# Recognition of a tyrosine-rich beta flower surface by a minibinder

A tyrosine in a loop of repeating glycine, proline and tyrosine marked this site on a bacterial 4-fold beta flower domain-containing protein. The structures and binding outcomes described here were computed, not measured.

Target sequence: MIIFLYDSHGKAIAYRRTADDRWLWDTHGHWLGWFPWGDNDAYSKDGKYLGTIIDNRLLKRISQPYRGYPGYPGYPGYAGYPGYGGYAGYYSVPSGYRDLTLGG

Starting 86-residue minibinder: NLSEKDLKKMRKDAKKEIKRIKKLIKKGATSDKNKLKAEPAWGPANFMKNQLEEMDSPEAQETKALVAELISTLERYEALAERLNQ

Co-folded model of the target and the binder:
Amino acid sequence: MIIFLYDSHGKAIAYRRTADDRWLWDTHGHWLGWFPWGDNDAYSKDGKYLGTIIDNRLLKRISQPYRGYPGYPGYPGYAGYPGYGGYAGYYSVPSGYRDLTLGG
Amino acid sequence: NLSEKDLKKMRKDAKKEIKRIKKLIKKGATSDKNKLKAEPAWGPANFMKNQLEEMDSPEAQETKALVAELISTLERYEALAERLNQ
Repeated sequence: MIIFLYDSHGKAIAYRRTADDRWLWDTHGHWLGWFPWGDNDAYSKDGKYLGTIIDNRLLKRISQPYRGYPGYPGYPGYAGYPGYGGYAGYYSVPSGYRDLTLGG
Repeated sequence: NLSEKDLKKMRKDAKKEIKRIKKLIKKGATSDKNKLKAEPAWGPANFMKNQLEEMDSPEAQETKALVAELISTLERYEALAERLNQ
């Protein structure tokens, strides 16, 4: 079952193909990043921290501590356009986090 | 911050990925479907490069060389894909 991730304003900004997908996709099906440790911390293709899943939101922690080498996550396979993700409503952003800027 | 165990795991992963991407190159596997088999390797490759940046030990240097070879191999794949698809 596709799992949509939203910004703090409830707009769908990314998705996972399943709840345990090691790969993160934008809402058009393009590869956006991956989860090196299989937890909630996502990294981009430049190997840098991208964001953290909190509830159903993808938010950027202002500071991310260094972690060891988690290994290689495998091969992502195929993904495509996931359909419409809907509106998730407003979410009060926790201290130390902000919304992502996915355009760079 | 990387342990000897982490460096060994990085080298094993990098060697495996180099072989995989070279196979895609050899077969000319540059369709959009096959690009999805190669493009995501940039994440882990760059992650390893970033983690090694400040390390100088002989084992770290060996690992850096393999990660550099992986990145070069990915660059070769992309050059092939650009040439064959356009």

That tyrosine, the target's Tyr69, lay against the binder's first helix, as did its neighbour Tyr72. The binder's second helix crossed the target's Trp23, Trp31 and Trp34 and hydrogen-bonded to the loop backbone from Lys45 to Gly47. Every substitution was made in the binder, starting from the running best.

## Glutamate 17 to leucine

This variant's affinity was estimated to be far below that of the starting design. Glu17, in the first helix, had touched and hydrogen-bonded to the target's Tyr72. Leucine cannot form that bond, but no reliable complex emerged, so the cause remained uncertain.

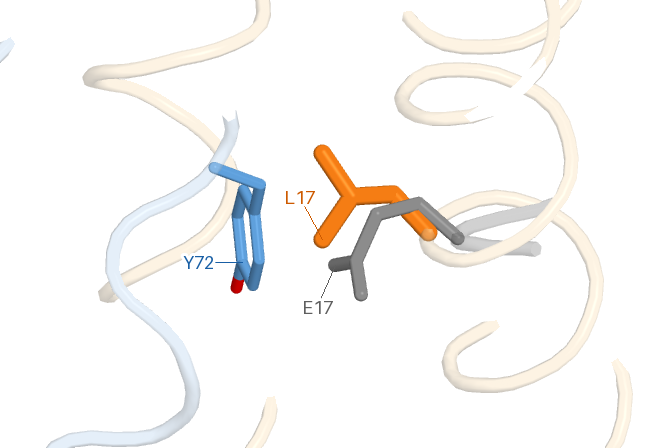
Glutamate 17 to leucine on the earlier pose, with the old side chain gray, the new one orange and the target's Tyr72 blue. Throughout, dashed lines are the polar contacts of just the one model drawn; some don't hold up in repeat predictions, and the text doesn't count them.

## Lysine 9 to arginine, aspartate 13 to glycine, arginine 20 to aspartate

Predicted binding worsened sharply, with no dependable pose. Along the first helix, Lys9 had rested on the target's Tyr69 and Gly71, Asp13 had hydrogen-bonded to Tyr69 and the Tyr72 backbone, and Arg20 had grazed Tyr72 and Tyr75. Glycine removes a side chain and can loosen a helix, though no substitution could be blamed alone.

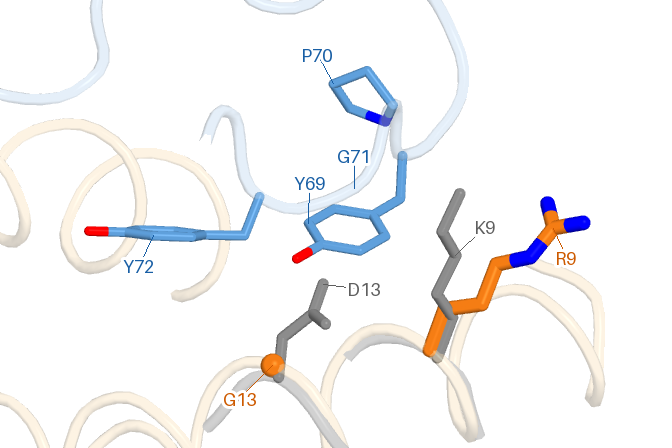
Aspartate 13 to glycine and lysine 9 to arginine on the earlier pose, beside target Tyr69, Gly71 and Tyr72.

## Aspartate 13 to isoleucine

The prediction was a large regression from the running best, and the binder could not be placed confidently. Isoleucine offers no partner for the target's Tyr69 hydroxyl or Tyr72 backbone, suggesting that hydrophobic contact could not replace aspartate's hydrogen bonds.

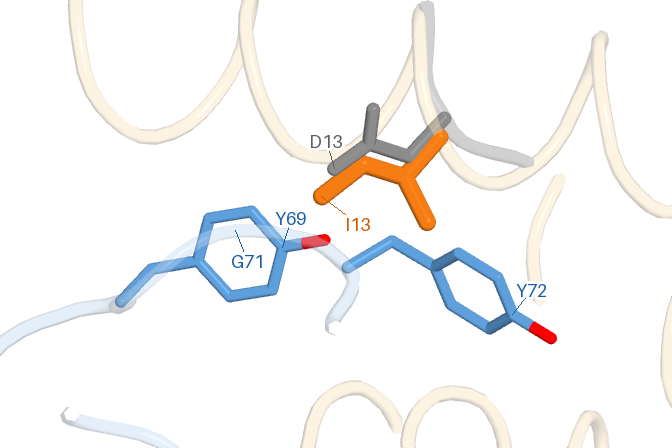
Aspartate 13 to isoleucine on the earlier pose, beside target Tyr69, Gly71 and Tyr72.

## Leucine 2 to isoleucine

This variant was predicted to bind about as tightly as the running best and was not kept. In the amino-terminal loop, Leu2 had lain against the target's Tyr69, whereas Ile2 only brushed Tyr66. The binder's Pro44 also lost touch with target Pro73. Both contacts appeared dispensable.

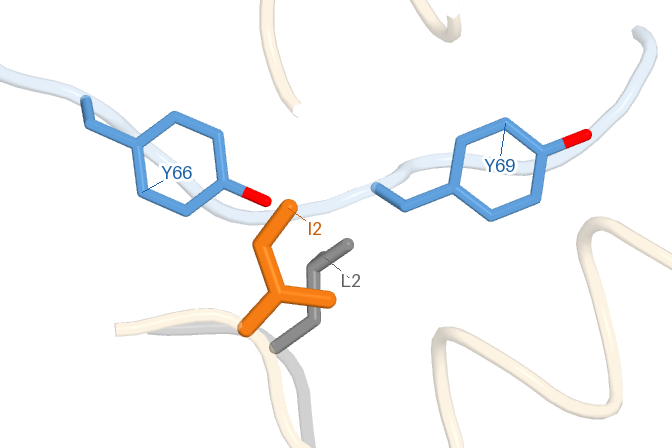
Leucine 2 to isoleucine, near target Tyr66 and Tyr69.

## Aspartate 13 to glutamate

With glutamate, the modelled binder held the target far less firmly and found no reliable pose. The charge was preserved but extended by one methylene, so bonding to the target's Tyr69 and Tyr72 probably depended on aspartate's short reach.

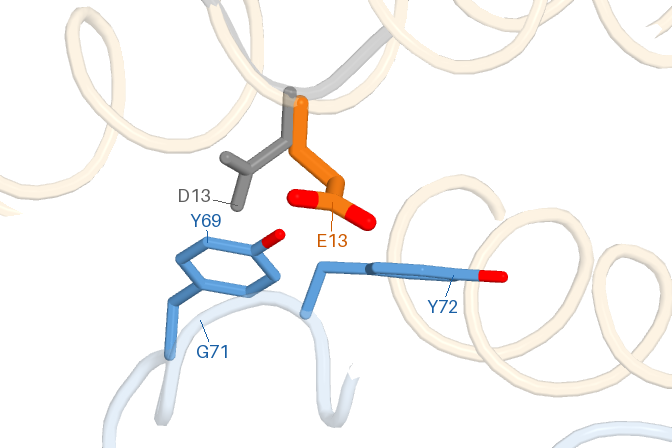
Aspartate 13 to glutamate on the earlier pose, beside target Tyr69, Gly71 and Tyr72.

## Phenylalanine 47 to leucine

Estimated affinity rose, and this variant became the running best. In the second helix, Phe47 had contacted the target's Trp34, Trp37, Tyr43, Tyr69 and Pro70. Leucine gave up Trp37 and Tyr69, kept the others and added Pro36, while the binder's Pro40 left target Trp23. A smaller, flexible side chain may have fitted among these rings more comfortably.

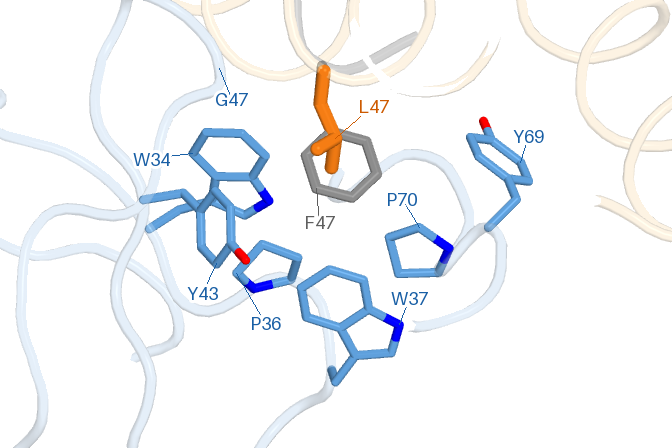
Phenylalanine 47 to leucine, among target Trp34, Pro36, Trp37, Tyr43, Tyr69 and Pro70.

## Proline 44 to isoleucine

Computed binding worsened. Pro44, in the second helix, had nestled against the target's Trp34, Tyr72 and Pro73, and isoleucine exchanged Trp34 for Tyr69. Proline's compact ring often pairs well with aromatic faces and may have suited the tryptophan better.

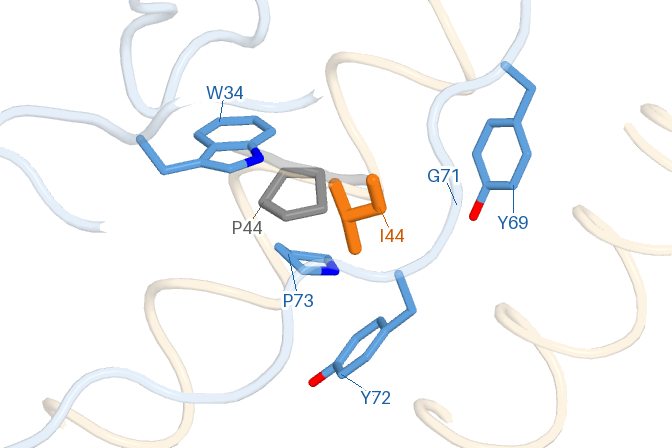
Proline 44 to isoleucine, among target Trp34, Tyr69, Tyr72 and Pro73.

## Glutamate 17 to methionine, glutamate 39 to aspartate, asparagine 50 to tryptophan

Together these brought a large predicted regression and an uncertain pose. In the running best, Glu17 had leaned on the target's Tyr72 without its earlier hydrogen bond, Glu39 had skimmed Trp31 and Lys45, and Asn50 had bonded to the backbone of Asp46 and Gly47. Bulky tryptophan would hardly reproduce those bonds, but its effect was not isolated.

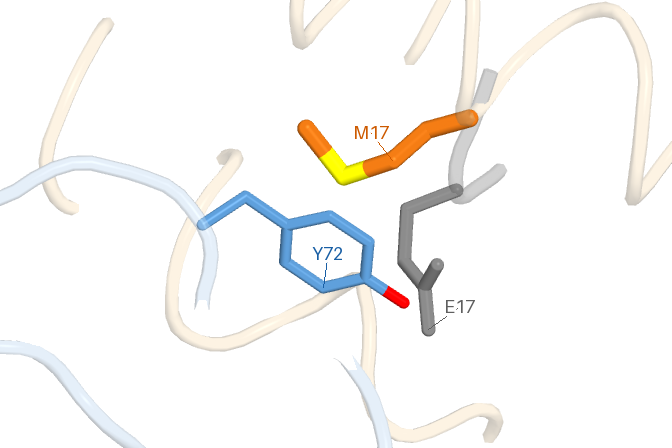
Glutamate 17 to methionine, beside target Tyr72.

## Glycine 43 to phenylalanine

This variant was expected to bind far less tightly, and no convincing complex formed. Gly43, in the second helix, had made a backbone-to-backbone hydrogen bond with the target's Lys45. So close an approach probably left no room for a ring.

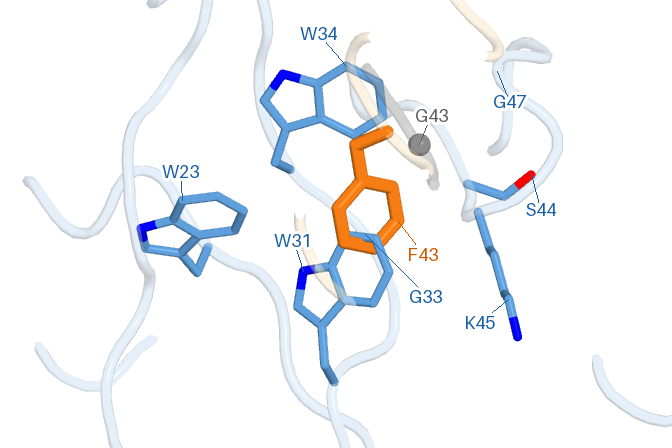
Glycine 43 to phenylalanine on the earlier pose, near target Trp31, Trp34 and Lys45.

## Asparagine 1 to serine, proline 44 to phenylalanine, leucine 47 to phenylalanine

The modelled binder held the target much less firmly and lacked a dependable pose. Asn1 had only grazed the target's Tyr66, while Pro44 and Leu47 had shared Trp34. Enlarging both plausibly crowded that tryptophan, consistent with the earlier preference for proline and leucine.

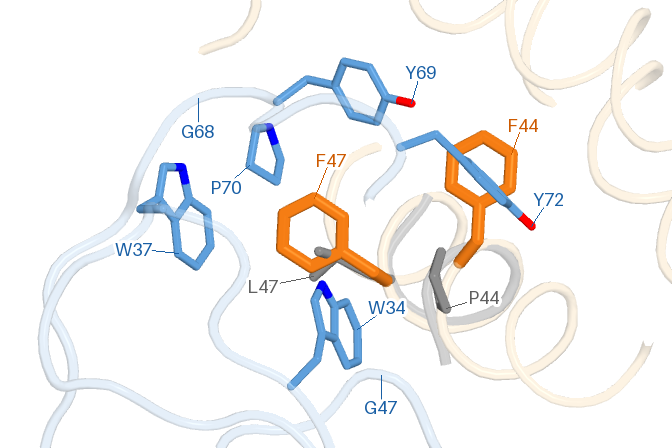
Leucine 47 and proline 44 to phenylalanine on the earlier pose, near target Trp34, Tyr69, Pro70 and Tyr72.

## Asparagine 1 to glycine, glycine 43 to alanine, proline 44 to phenylalanine

Estimated affinity fell far below that of the running best, without a trustworthy pose. Asn1 was peripheral, but the binder's Gly43 and Pro44 had sat close to the target's Lys45 and Trp34 respectively. Added bulk may have forced the surfaces apart, although alanine's own cost remained unknown.

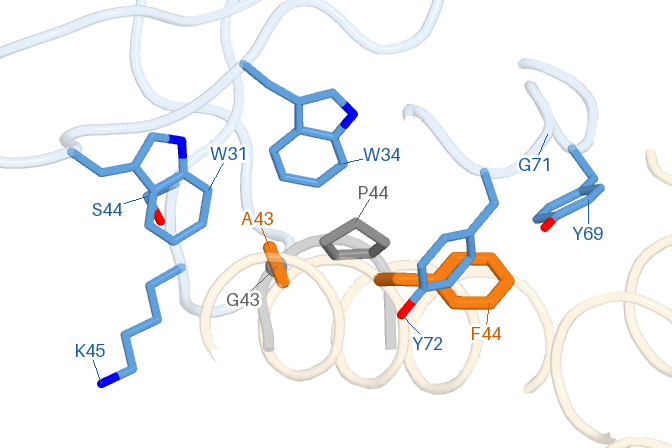
Proline 44 to phenylalanine and glycine 43 to alanine on the earlier pose, near target Trp34, Lys45 and Tyr72.

## Proline 40 to isoleucine

Predicted binding improved, giving a new running best. Pro40, in the second helix, had been resting on the target's Pro76. Isoleucine also reached Trp31 and Tyr75, and the binder's Leu36 gained contact with target Trp25. A branched hydrocarbon apparently covered this aromatic patch better.

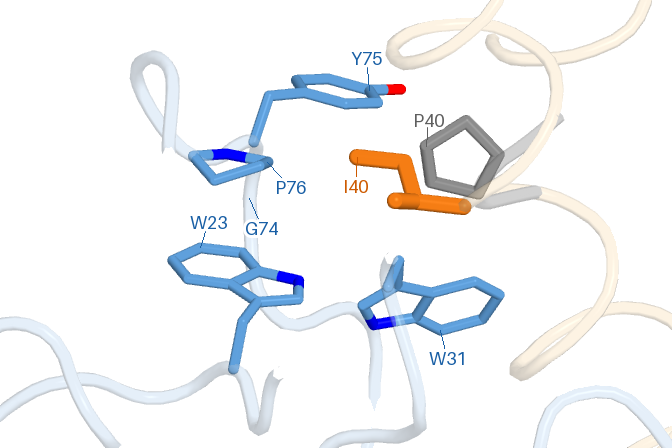
Proline 40 to isoleucine, near target Trp31, Tyr75 and Pro76.

## Glutamate 17 to valine, isoleucine 40 to valine, glutamate 78 to glutamine

The combination was a predicted improvement and became the running best. Val17 kept contact with the target's Tyr72. Val40 retained Trp31 and Pro76 and traded Tyr75 for Trp23, while the binder's Leu36 gained target Pro76. In the third helix, Glu78 had brushed the target's Lys45, but glutamine made no lasting contact.

No substitution could take sole credit. Position 17 evidently did not require a hydrogen bond here, and the contacts did not explain why leucine had fared so poorly earlier.

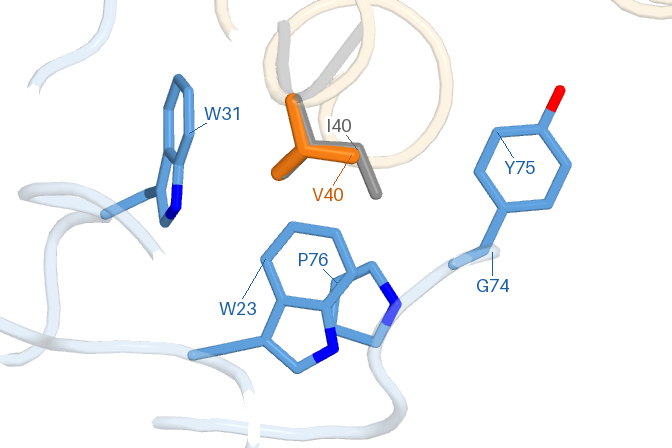
Isoleucine 40 to valine, near target Trp23, Trp31, Tyr75 and Pro76.

## Asparagine 1 to methionine, lysine 37 to phenylalanine, asparagine 46 to valine

This variant was predicted to bind far less tightly, in a shifted pose. Position 1 still grazed the target's Tyr66. Lys37 had lain along the target's Tyr75, but phenylalanine merely brushed it and Tyr72. Val46 lost asparagine's hydrogen bond to the target's Lys45 backbone and its contact with Asp46.

The binder's Leu47 gained target Tyr69, but Leu36 and Glu39 lost their contacts with target Trp25, Pro76 and Trp31. Either second-helix substitution could have unseated the helix.

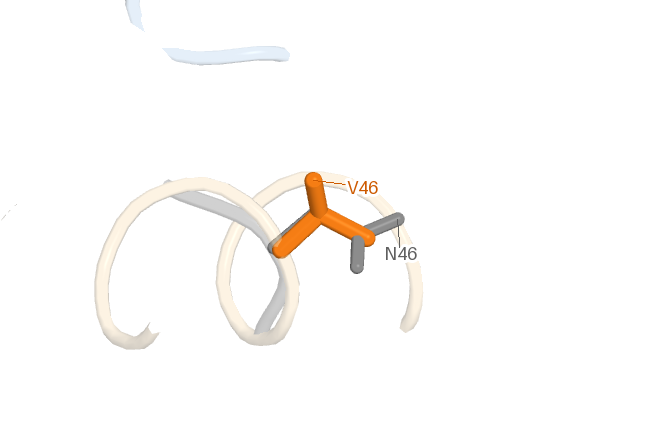
Asparagine 46 to valine, with the old binder laid onto the new pose.

## Glutamate 39 to arginine

The modelled binder held the target far less firmly and docked differently. Glu39, in the second helix, had touched the target's Trp31 and formed a salt bridge with Lys45. Arginine paired with the target's Asp46 instead, but brought its positive charge close to Lys45. The new bridge apparently did not offset the repulsion and displacement.

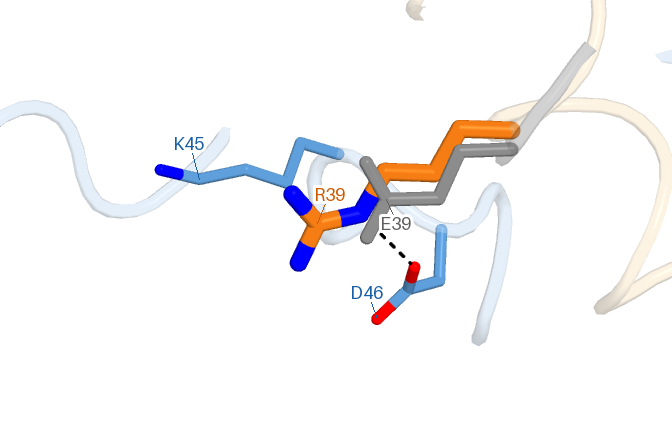
Glutamate 39 to arginine, with the old binder laid onto the new pose, beside target Lys45 and Asp46.

## Alanine 41 to proline

Estimated affinity was far lower than that of the running best. Ala41 had only skimmed the target's Tyr72. Proline met Tyr75 and hydrogen-bonded to Tyr72 through its backbone, and the binder's Met48 also reached that tyrosine. However, the binder's Leu36 and Lys37 lost target Trp25, Pro76 and Tyr75, suggesting that proline had distorted the second helix.

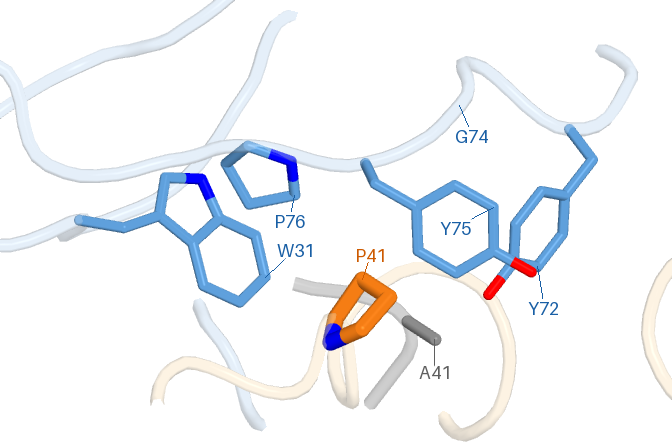
Alanine 41 to proline, near target Tyr72, Tyr75 and Pro76.

## Asparagine 46 to glutamine

Predicted binding worsened greatly, and the pose changed. Asn46 had bonded to the target's Lys45 backbone and rested against Asp46, whereas glutamine made no persistent contact. Since valine had also lost these contacts, the position seemed to need both an amide and a short reach.

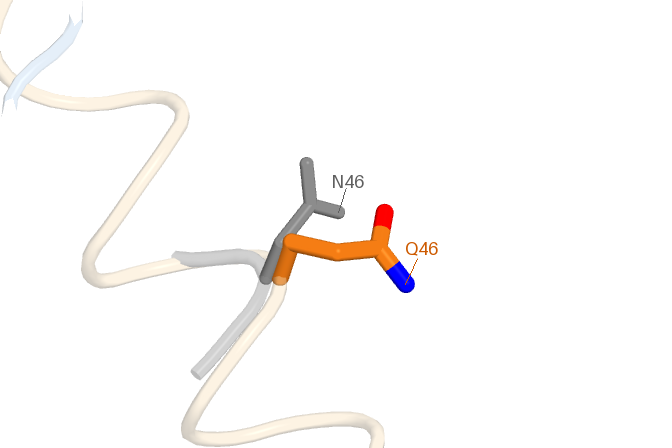
Asparagine 46 to glutamine, with the old binder laid onto the new pose.

## The final design

The best design overall carried Val17, Val40, Leu47 and Gln78. It was predicted to bind far better than the starting design, with a confidently modelled interface.

Final sequence: NLSEKDLKKMRKDAKKVIKRIKKLIKKGATSDKNKLKAEVAWGPANLMKNQLEEMDSPEAQETKALVAELISTLERYQALAERLNQ

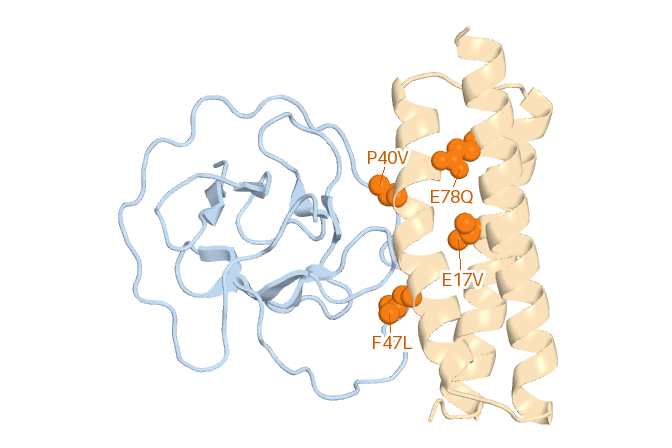
The final complex, with the target pale blue, the binder pale orange and the substituted side chains as orange spheres.

## What the target asked of a binder

The predictions favored modest aliphatic side chains against the target's rings: leucine at binder position 47 against Trp34, Pro36, Tyr43 and Pro70, and valine or isoleucine at 40 against Trp31 and Pro76. They also favored the binder's compact Gly43 and Pro44, beside the target's Lys45 and Trp34. Valine at 17 was accommodated against target Tyr72, though tested only in combination.

Among polar residues, they favored the binder's short Asp13 for target Tyr69 and Tyr72, Asn46 for the target's Lys45 backbone, and Glu39 for that lysine's charge. The binder's Asn50 and Gln51 supplied further bonds to the target backbone but were never substituted alone.

The predictions disfavored lengthening binder residues 13 or 46, adding bulk at 43 or 44, and placing leucine at 17, positive charge at 39 or proline at 41.